A helical surface that mixes small nonpolar side chains with aromatic rings and exposed charges poses a double problem: a binder must fit closely over the nonpolar groups while leaving the polar ones either solvated or paired. The surface here belongs to a transglycosylase SLT domain-containing protein from Acetobacteraceae, and its partner is a 75-residue minibinder.

Target: MKIANDYGLDVGQLKHVIITPALKSLGLDGEAAVNLVTGTALAESHARYVQQINGPALGLWQMEPATHKDIWQNYLHYKPDLVAKLTFIMNGQERESQLMHNLAYGAALCRILYLRSKEPLPDAKDAVALSAYHKQVYNTQLGKANPQTNIPHFAAAIAA

Starting binder: SPDEYVAIFRKAYKKLKKRMKREGNAKKGKIYSAAVVLDGIRYRAYFRYLGEEDGEFHLELLRVRQLTDDEPDAD

Here is the predicted structure of the unmutated complex.
């Protein structure tokens, strides 16, 4: 598979130094989850942009403020143990802006968005399945990212 | 550790809920806190009161702070 994209952060450091410990702090790690969250950052921002150009999305995972608010109001509000673990990650700082400047928080919220889905995680080493899962659950807009186009991102996440 | 935060918030929630039921004067939007001990270390956990629904107190978890030896347990 040909890697055609130029990533901002070193993918291995993003995966192993940032994402893996963040998900472990939530008790929501695992090879599939780590590869999915890593690949999502590569697909959404090339691990380069912390703010969307000409749009509202925030952080490496390109989460919109409305989505972030919905997760807190309609999912996390009823999950106090998970919120306690997030409070550890947040260290008492303002929630929304941390999507941009707290990579552990961005990774955590990405993982939590996937956790809301009732669909089981795909196989950790199946780039095709991970890309399809990202489209199905995370980036659901019609006519936007084609899951075939994102397969190299998830292959890179698996390989790192 | 994140697991210690879970334990601290759970202990603090139980303590605060009992106090709020006894006093009956909690105000929505105000910050309340309780001091607890976990493994010999004193902590204070902070919550925002969001109201009561179906007999349950709704608290927004805000932060935890370790207390120094000279800090009181009082609210």
């Amino acid at each position: 598979m040909k890697i055609a994209n130029d990533y901002g952060l070193d993918v291995g450091q993003l995966k192993h130094v940032i994402i893996t410990p963040a998900l472990k702090s939530l008790g929501l790690d695992g090879e599939a989850a780590v590869n999915l969250v890593t690949g999502t950052a590569l697909a959404e921002s090339h691990a380069r942009y912390v703010q969307q150009i000409n749009g509202p999305a925030l952080g490496l995972w390109q989460m919109e403020p409305a989505t972030h608010k919905d997760i807190w109001q309609n999912y996390l509000h009823y999950k106090p143990d998970l919120v306690a673990k997030l409070t550890f990650i947040m260290n008492g700082q303002e929630r929304e802006s941390q999507l941009m400047h707290n990579l552990a928080y961005g990774a955590a919220l990405c993982r939590i968005l996937y956790l809301r889905s009732k669909e089981p995680l795909p196989d950790a080493k199946d780039a095709v399945a991970l890309s399809a899962y990202h489209k199905q659950v995370y980036n659901t807009q019609l006519g936007k990212a084609n899951p075939q186009t994102n397969i190299p991102h998830f292959a890179a996440a698996i390989a790192a | 550790s994140p697991d210690e935060y879970v334990a601290i918030f759970r202990k603090a929630y139980k303590k605060l809920k009992k106090r709020m039921k006894r006093e009956g004067n909690a105000k929505k939007g105000k910050i309340y806190s309780a001091a607890v001990v976990l493994d010999g270390i004193r902590y204070r956990a902070y919550f925002r009161y969001l109201g009561e629904e179906d007999g349950e107190f709704h608290l927004e978890l805000l932060r935890v702070r370790q207390l120094t030896d000279d800090e009181p347990d009082a609210d």

At the outset, binder helix 1 supplies most of the interface. Its P2, Y5, V6 and F9 lie across target S25, D81, A84, K85, T87 and F88, and its R10 forms a salt bridge with target D81. On binder strand 3, E60 pairs with target R95, and L61 rests on target V83 and A84. All structures and binding effects here are computed and await experimental confirmation. Each mutant is made from the running best and compared with it.

## Mutant 1: Y5L

The predicted verdict on Y5L is strongly detrimental. In helix 1, the tyrosine lies against target T87 and F88; with leucine, the binder cannot be placed reliably. Leucine is hydrophobic but lacks a flat ring and a hydroxyl, which suggests that nonpolar bulk alone is insufficient here.

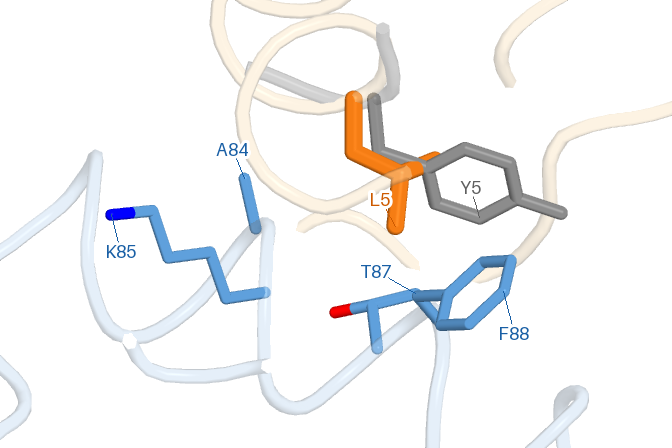
Y5L laid onto the earlier pose, with the old side chain gray, the new one orange, and target A84, K85, T87 and F88 blue. Here and below, any dashes link polar atoms that lie close in one sampled model; the text goes by what most predictions agree on, which may be fewer bonds.

## Mutant 2: R63T

Following R63T, predicted binding is reduced. The arginine, on strand 3, only grazes target T87, yet the mutant's pose is uncertain. Threonine removes a positive charge and shortens the side chain, but so marginal a contact does not explain the loss.

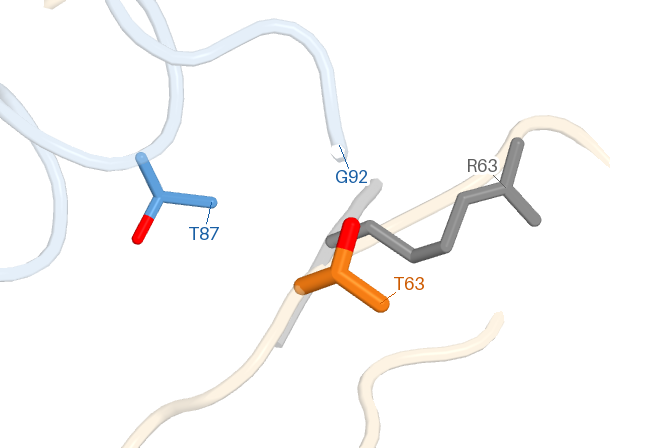
R63T with target T87 and G92.

## Mutant 3: P2V

After P2V, the binder is expected to bind much more weakly. Proline, at the start of helix 1, nestles among target S25, K85 and F88, whereas valine gives no dependable pose. The side chains are similar in size, so proline's ring shape or its restraint of the backbone probably matters.

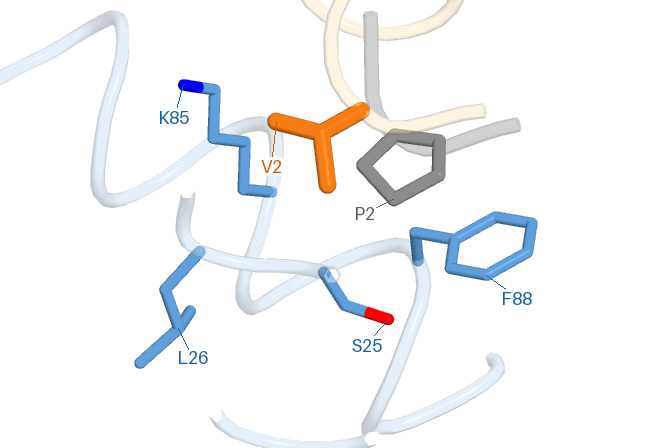
P2V laid onto the earlier pose, with target S25, L26, K85 and F88.

## Mutant 4: P2L

P2L yields a far looser binder in the prediction. Proline's fit against target S25, K85 and F88 again gives way to an ill-defined complex. A longer, more flexible aliphatic group apparently cannot replace the compact ring either, and the starting design remains the running best.

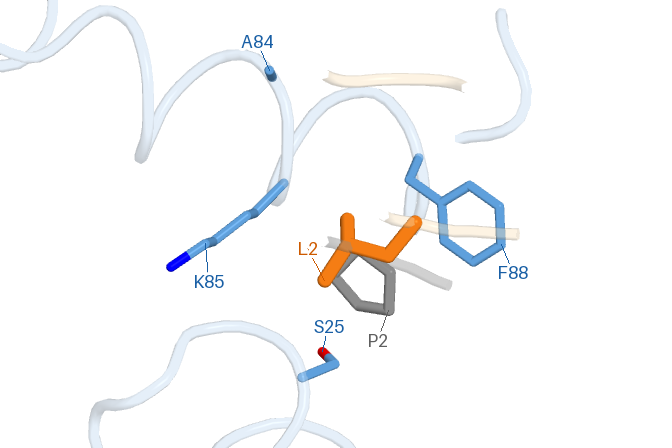
P2L with target S25, A84, K85 and F88.

## Mutant 5: E60H

The computed effect of E60H is strongly beneficial. This strand 3 position gives up its salt bridge with target R95. Histidine instead packs against target W72, H77 and V83 and hydrogen-bonds to the backbone of L76. An imidazole offers both a flat face and polar nitrogens, plausibly worth more here than an ion pair that competes with water.

Elsewhere, binder Y5 gains target A84, binder F9 trades target T87 for P80, and binder L50 reaches target H77. Binder V6 and L61 lose target A84 and V83, respectively. E60H is carried forward.

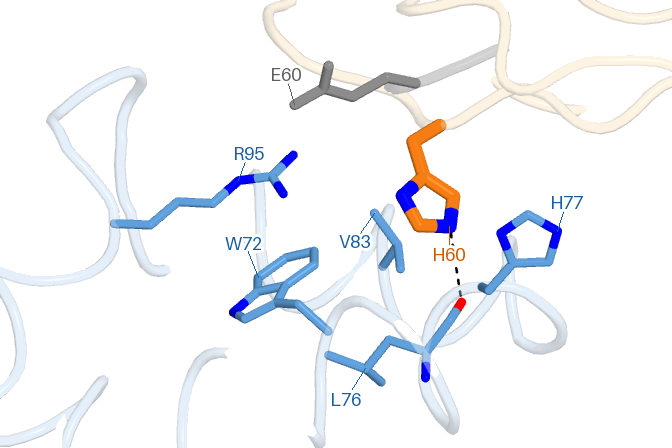
E60H with target W72, L76, H77, V83 and R95.

## Mutant 6: Q66E

Following Q66E, modelled binding is enhanced. Neither glutamine nor glutamate at this strand 3 position touches the target consistently, although binder H60 gains a hydrogen bond to the backbone of target H77. The added negative charge may act indirectly, by a route the contacts do not reveal. Q66E joins E60H in the running best.

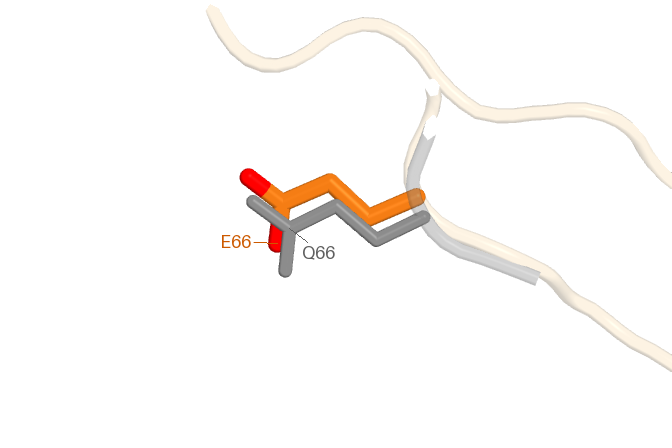
Q66E, with no target residue close enough to draw.

## Mutant 7: F9K+H58M

With F9K+H58M, the binder is predicted to bind far more weakly. Beforehand, F9 in helix 1 covers target P80, and H58 on strand 3 meets target H77 and Y78; afterwards, no reliable pose emerges. Lysine brings charge to a nonpolar contact, and methionine removes a ring from aromatic neighbours. Either or both could be responsible.

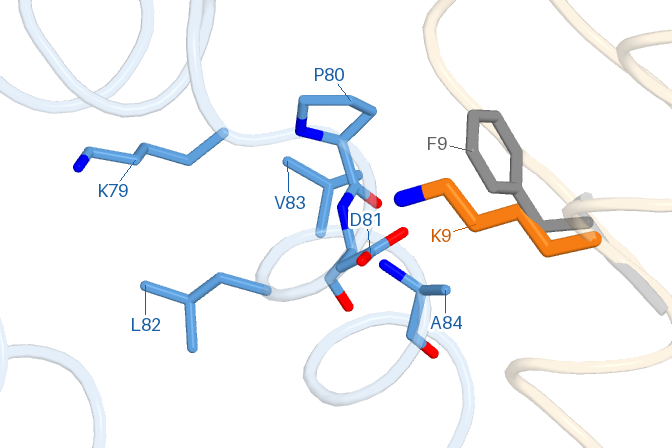
F9K laid onto the earlier pose, with target residues K79 through A84.

## Mutant 8: V6M

Applied to the running best, V6M gives a much looser modelled complex. Valine in helix 1 sits against target D81 and K85. Methionine keeps these and adds A84, but the binder shifts, and its P2 loses target S25 and K85. The longer side chain seems to gain local contact at the expense of the helix's seating.

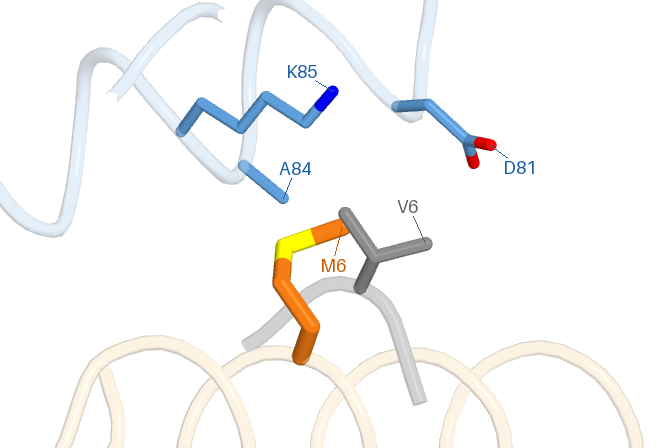
V6M with target D81, A84 and K85.

## Mutant 9: F47L+F57Y

The predicted verdict on F47L+F57Y is beneficial. Binder positions 47, on strand 2, and 57, on strand 3, make no lasting target contact before or after. The smaller leucine or the added hydroxyl might adjust the binder's own packing, but the interface offers no explanation, and neither substitution is tested alone. Both enter the running best alongside E60H and Q66E.

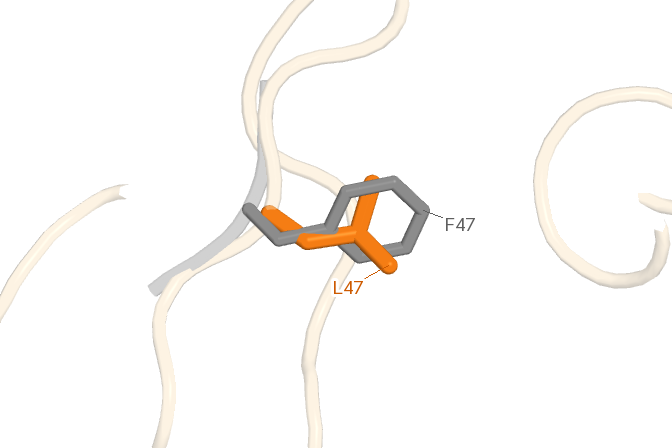
F47L, with no target residue near enough to show.

## Mutant 10: L50P

Following L50P, computed binding is sharply reduced. Proline preserves leucine's contact from strand 2 to target H77. However, binder H58 loses target H77 and Y78, and binder Y5 loses target A84. Proline restricts the backbone and has no amide hydrogen, so it may distort the sheet that presents H58.

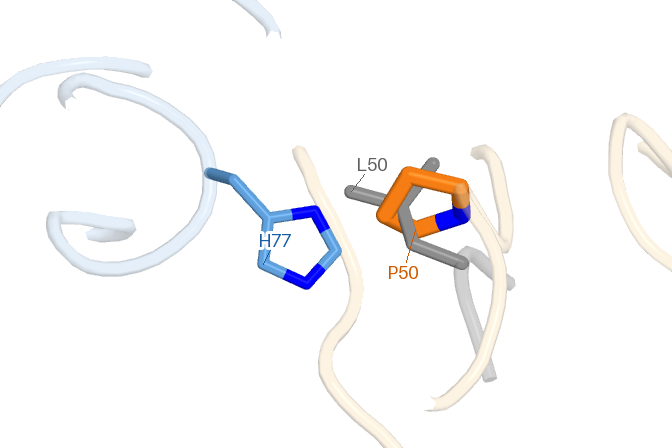
L50P with target H77.

## Mutant 11: H60I

After H60I, the binder is expected to hold the target more weakly. Isoleucine retains packing from strand 3 against target H77, P80 and V83, but loses W72 and the hydrogen bonds to the L76 and H77 backbone. Binder Y5 also leaves target A84, and binder H58 leaves target H77. A hydrocarbon side chain appears to do only part of histidine's job.

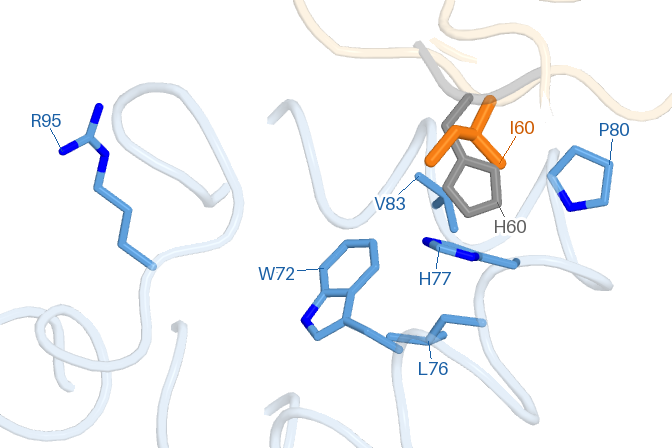
H60I with target W72, L76, H77, P80, V83 and R95.

## Mutant 12: L61P+L62V

L61P+L62V is predicted to yield a far looser binder. On strand 3, L61 contacts target A84 and T87, and its backbone hydrogen-bonds to T87. Proline lies against target P80, V83 and A84 without that bond. Binder L62 only brushes target T87 and R95, and valine brushes T87 alone. Meanwhile, binder F9 exchanges target P80 for T87, and binder Y5 loses target A84. Disruption of the strand by proline is plausible, but valine's share cannot be separated.

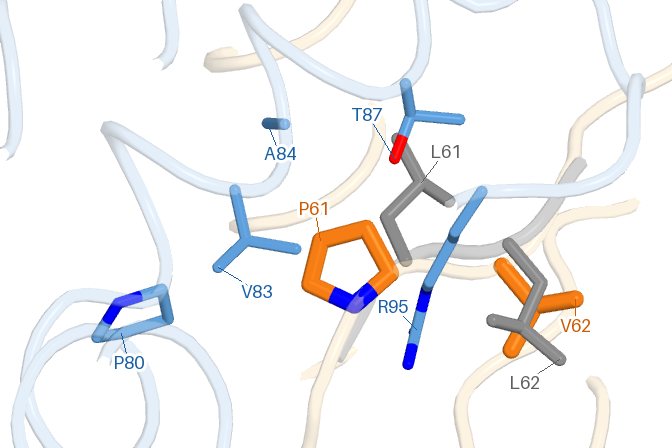
L61P+L62V with target P80, V83, A84, T87 and R95.

## Mutant 13: H60P

The modelled effect of H60P is severely detrimental. Histidine's packing and its hydrogen bonds to the target backbone dwindle to a glancing contact with target V83. A new hydrogen bond from binder H58 to target H77 does not compensate. Proline forfeits even the packing that isoleucine preserves and may also disturb strand 3, consistent with its larger penalty.

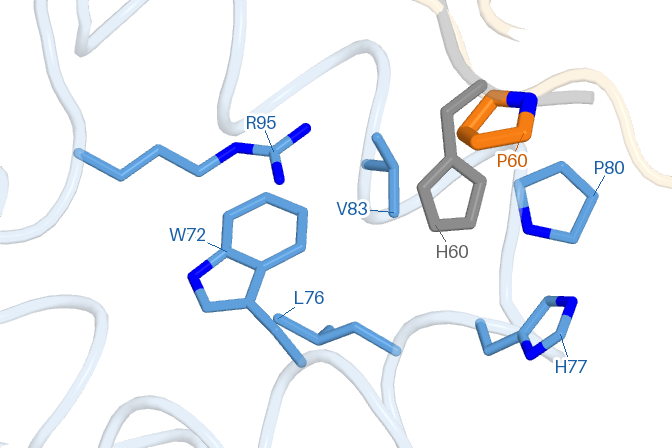
H60P with target W72, L76, H77, P80, V83 and R95.

## Mutant 14: P2L+R10P

Following P2L+R10P, predicted binding is greatly reduced. In the running best, P2 meets target S25, K85 and F88, and R10 pairs with target D81; the mutant has no trustworthy pose. Proline at position 10 removes the charge and could bend helix 1. However, P2L alone is very damaging in the starting design, so the cost of R10P remains unknown.

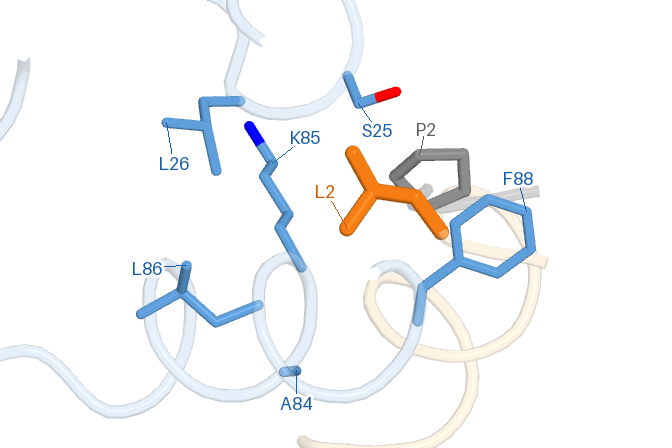
P2L laid onto the earlier pose, with target residues including S25, K85 and F88.

## Mutant 15: V6Y

With V6Y, the binder is computed to bind much more weakly. Tyrosine keeps valine's contacts from helix 1 to target D81 and K85, but binder Y5 loses target A84 and binder H58 loses target H77. As with methionine, contacts are lost elsewhere, suggesting that position 6 has little spare room.

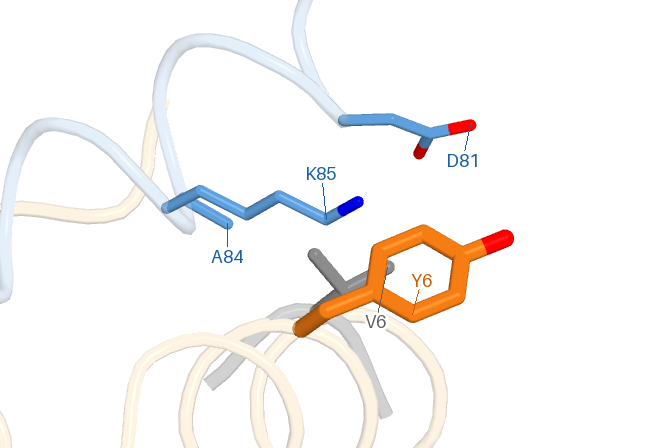
V6Y with target D81, A84 and K85.

## Mutant 16: Y5S

Y5S, applied to the running best, yields a looser predicted complex. Tyrosine spans target A84, T87 and F88 from helix 1, whereas serine reaches only A84. Together with Y5L, this points to a role for the aromatic ring. Serine's penalty is milder than leucine's, but the substitutions are made in different backgrounds and cannot be compared directly.

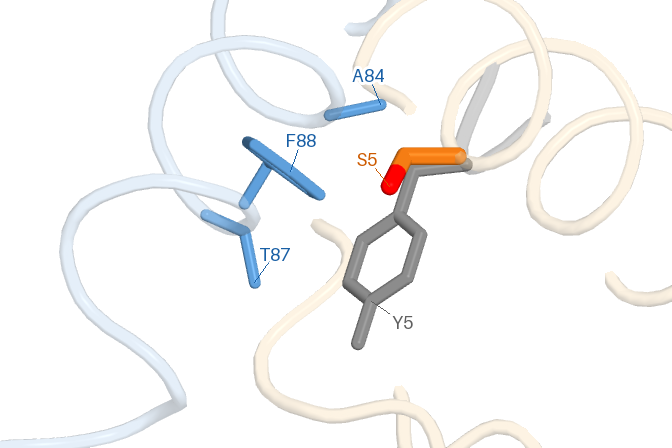
Y5S with target A84, T87 and F88.

## The final design

The best design overall is mutant 9, carrying F47L+F57Y+E60H+Q66E. It is predicted to bind far better than the starting design, through a confidently modelled interface.

Final binder: SPDEYVAIFRKAYKKLKKRMKREGNAKKGKIYSAAVVLDGIRYRAYLRYLGEEDGEYHLHLLRVRELTDDEPDAD

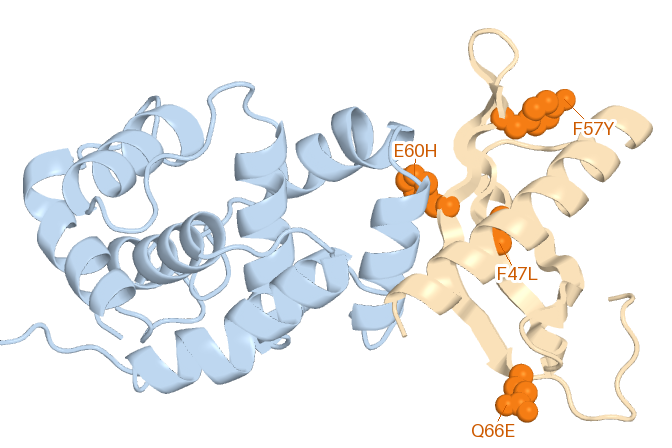
The whole final complex, with the target pale blue, the binder pale orange, and side chains that differ from the start as orange spheres.

On binder helix 1, the predictions favor proline at position 2 against target S25, K85 and F88, tyrosine at 5 across target A84, T87 and F88, and a compact valine at 6 beside target D81 and K85. Binder F9 covers target P80 and A84, and binder R10 pairs with target D81, though neither is tested alone.

On the binder's sheet, the clearest preference is histidine at 60, which combines packing against target W72, H77, P80 and V83 with hydrogen bonds to the target backbone. Binder L50, H58 and the untested E53 engage the target's H77 and Y78 patch, while binder L61 offers nonpolar packing and a backbone hydrogen bond to target T87. Away from the interface, Q66E and the pair F47L+F57Y are also favored.

The predictions argue against extra bulk at position 6, proline in the contacting strands, and replacing the rings at positions 2, 5 and 60 with open-chain groups, even hydrophobic ones.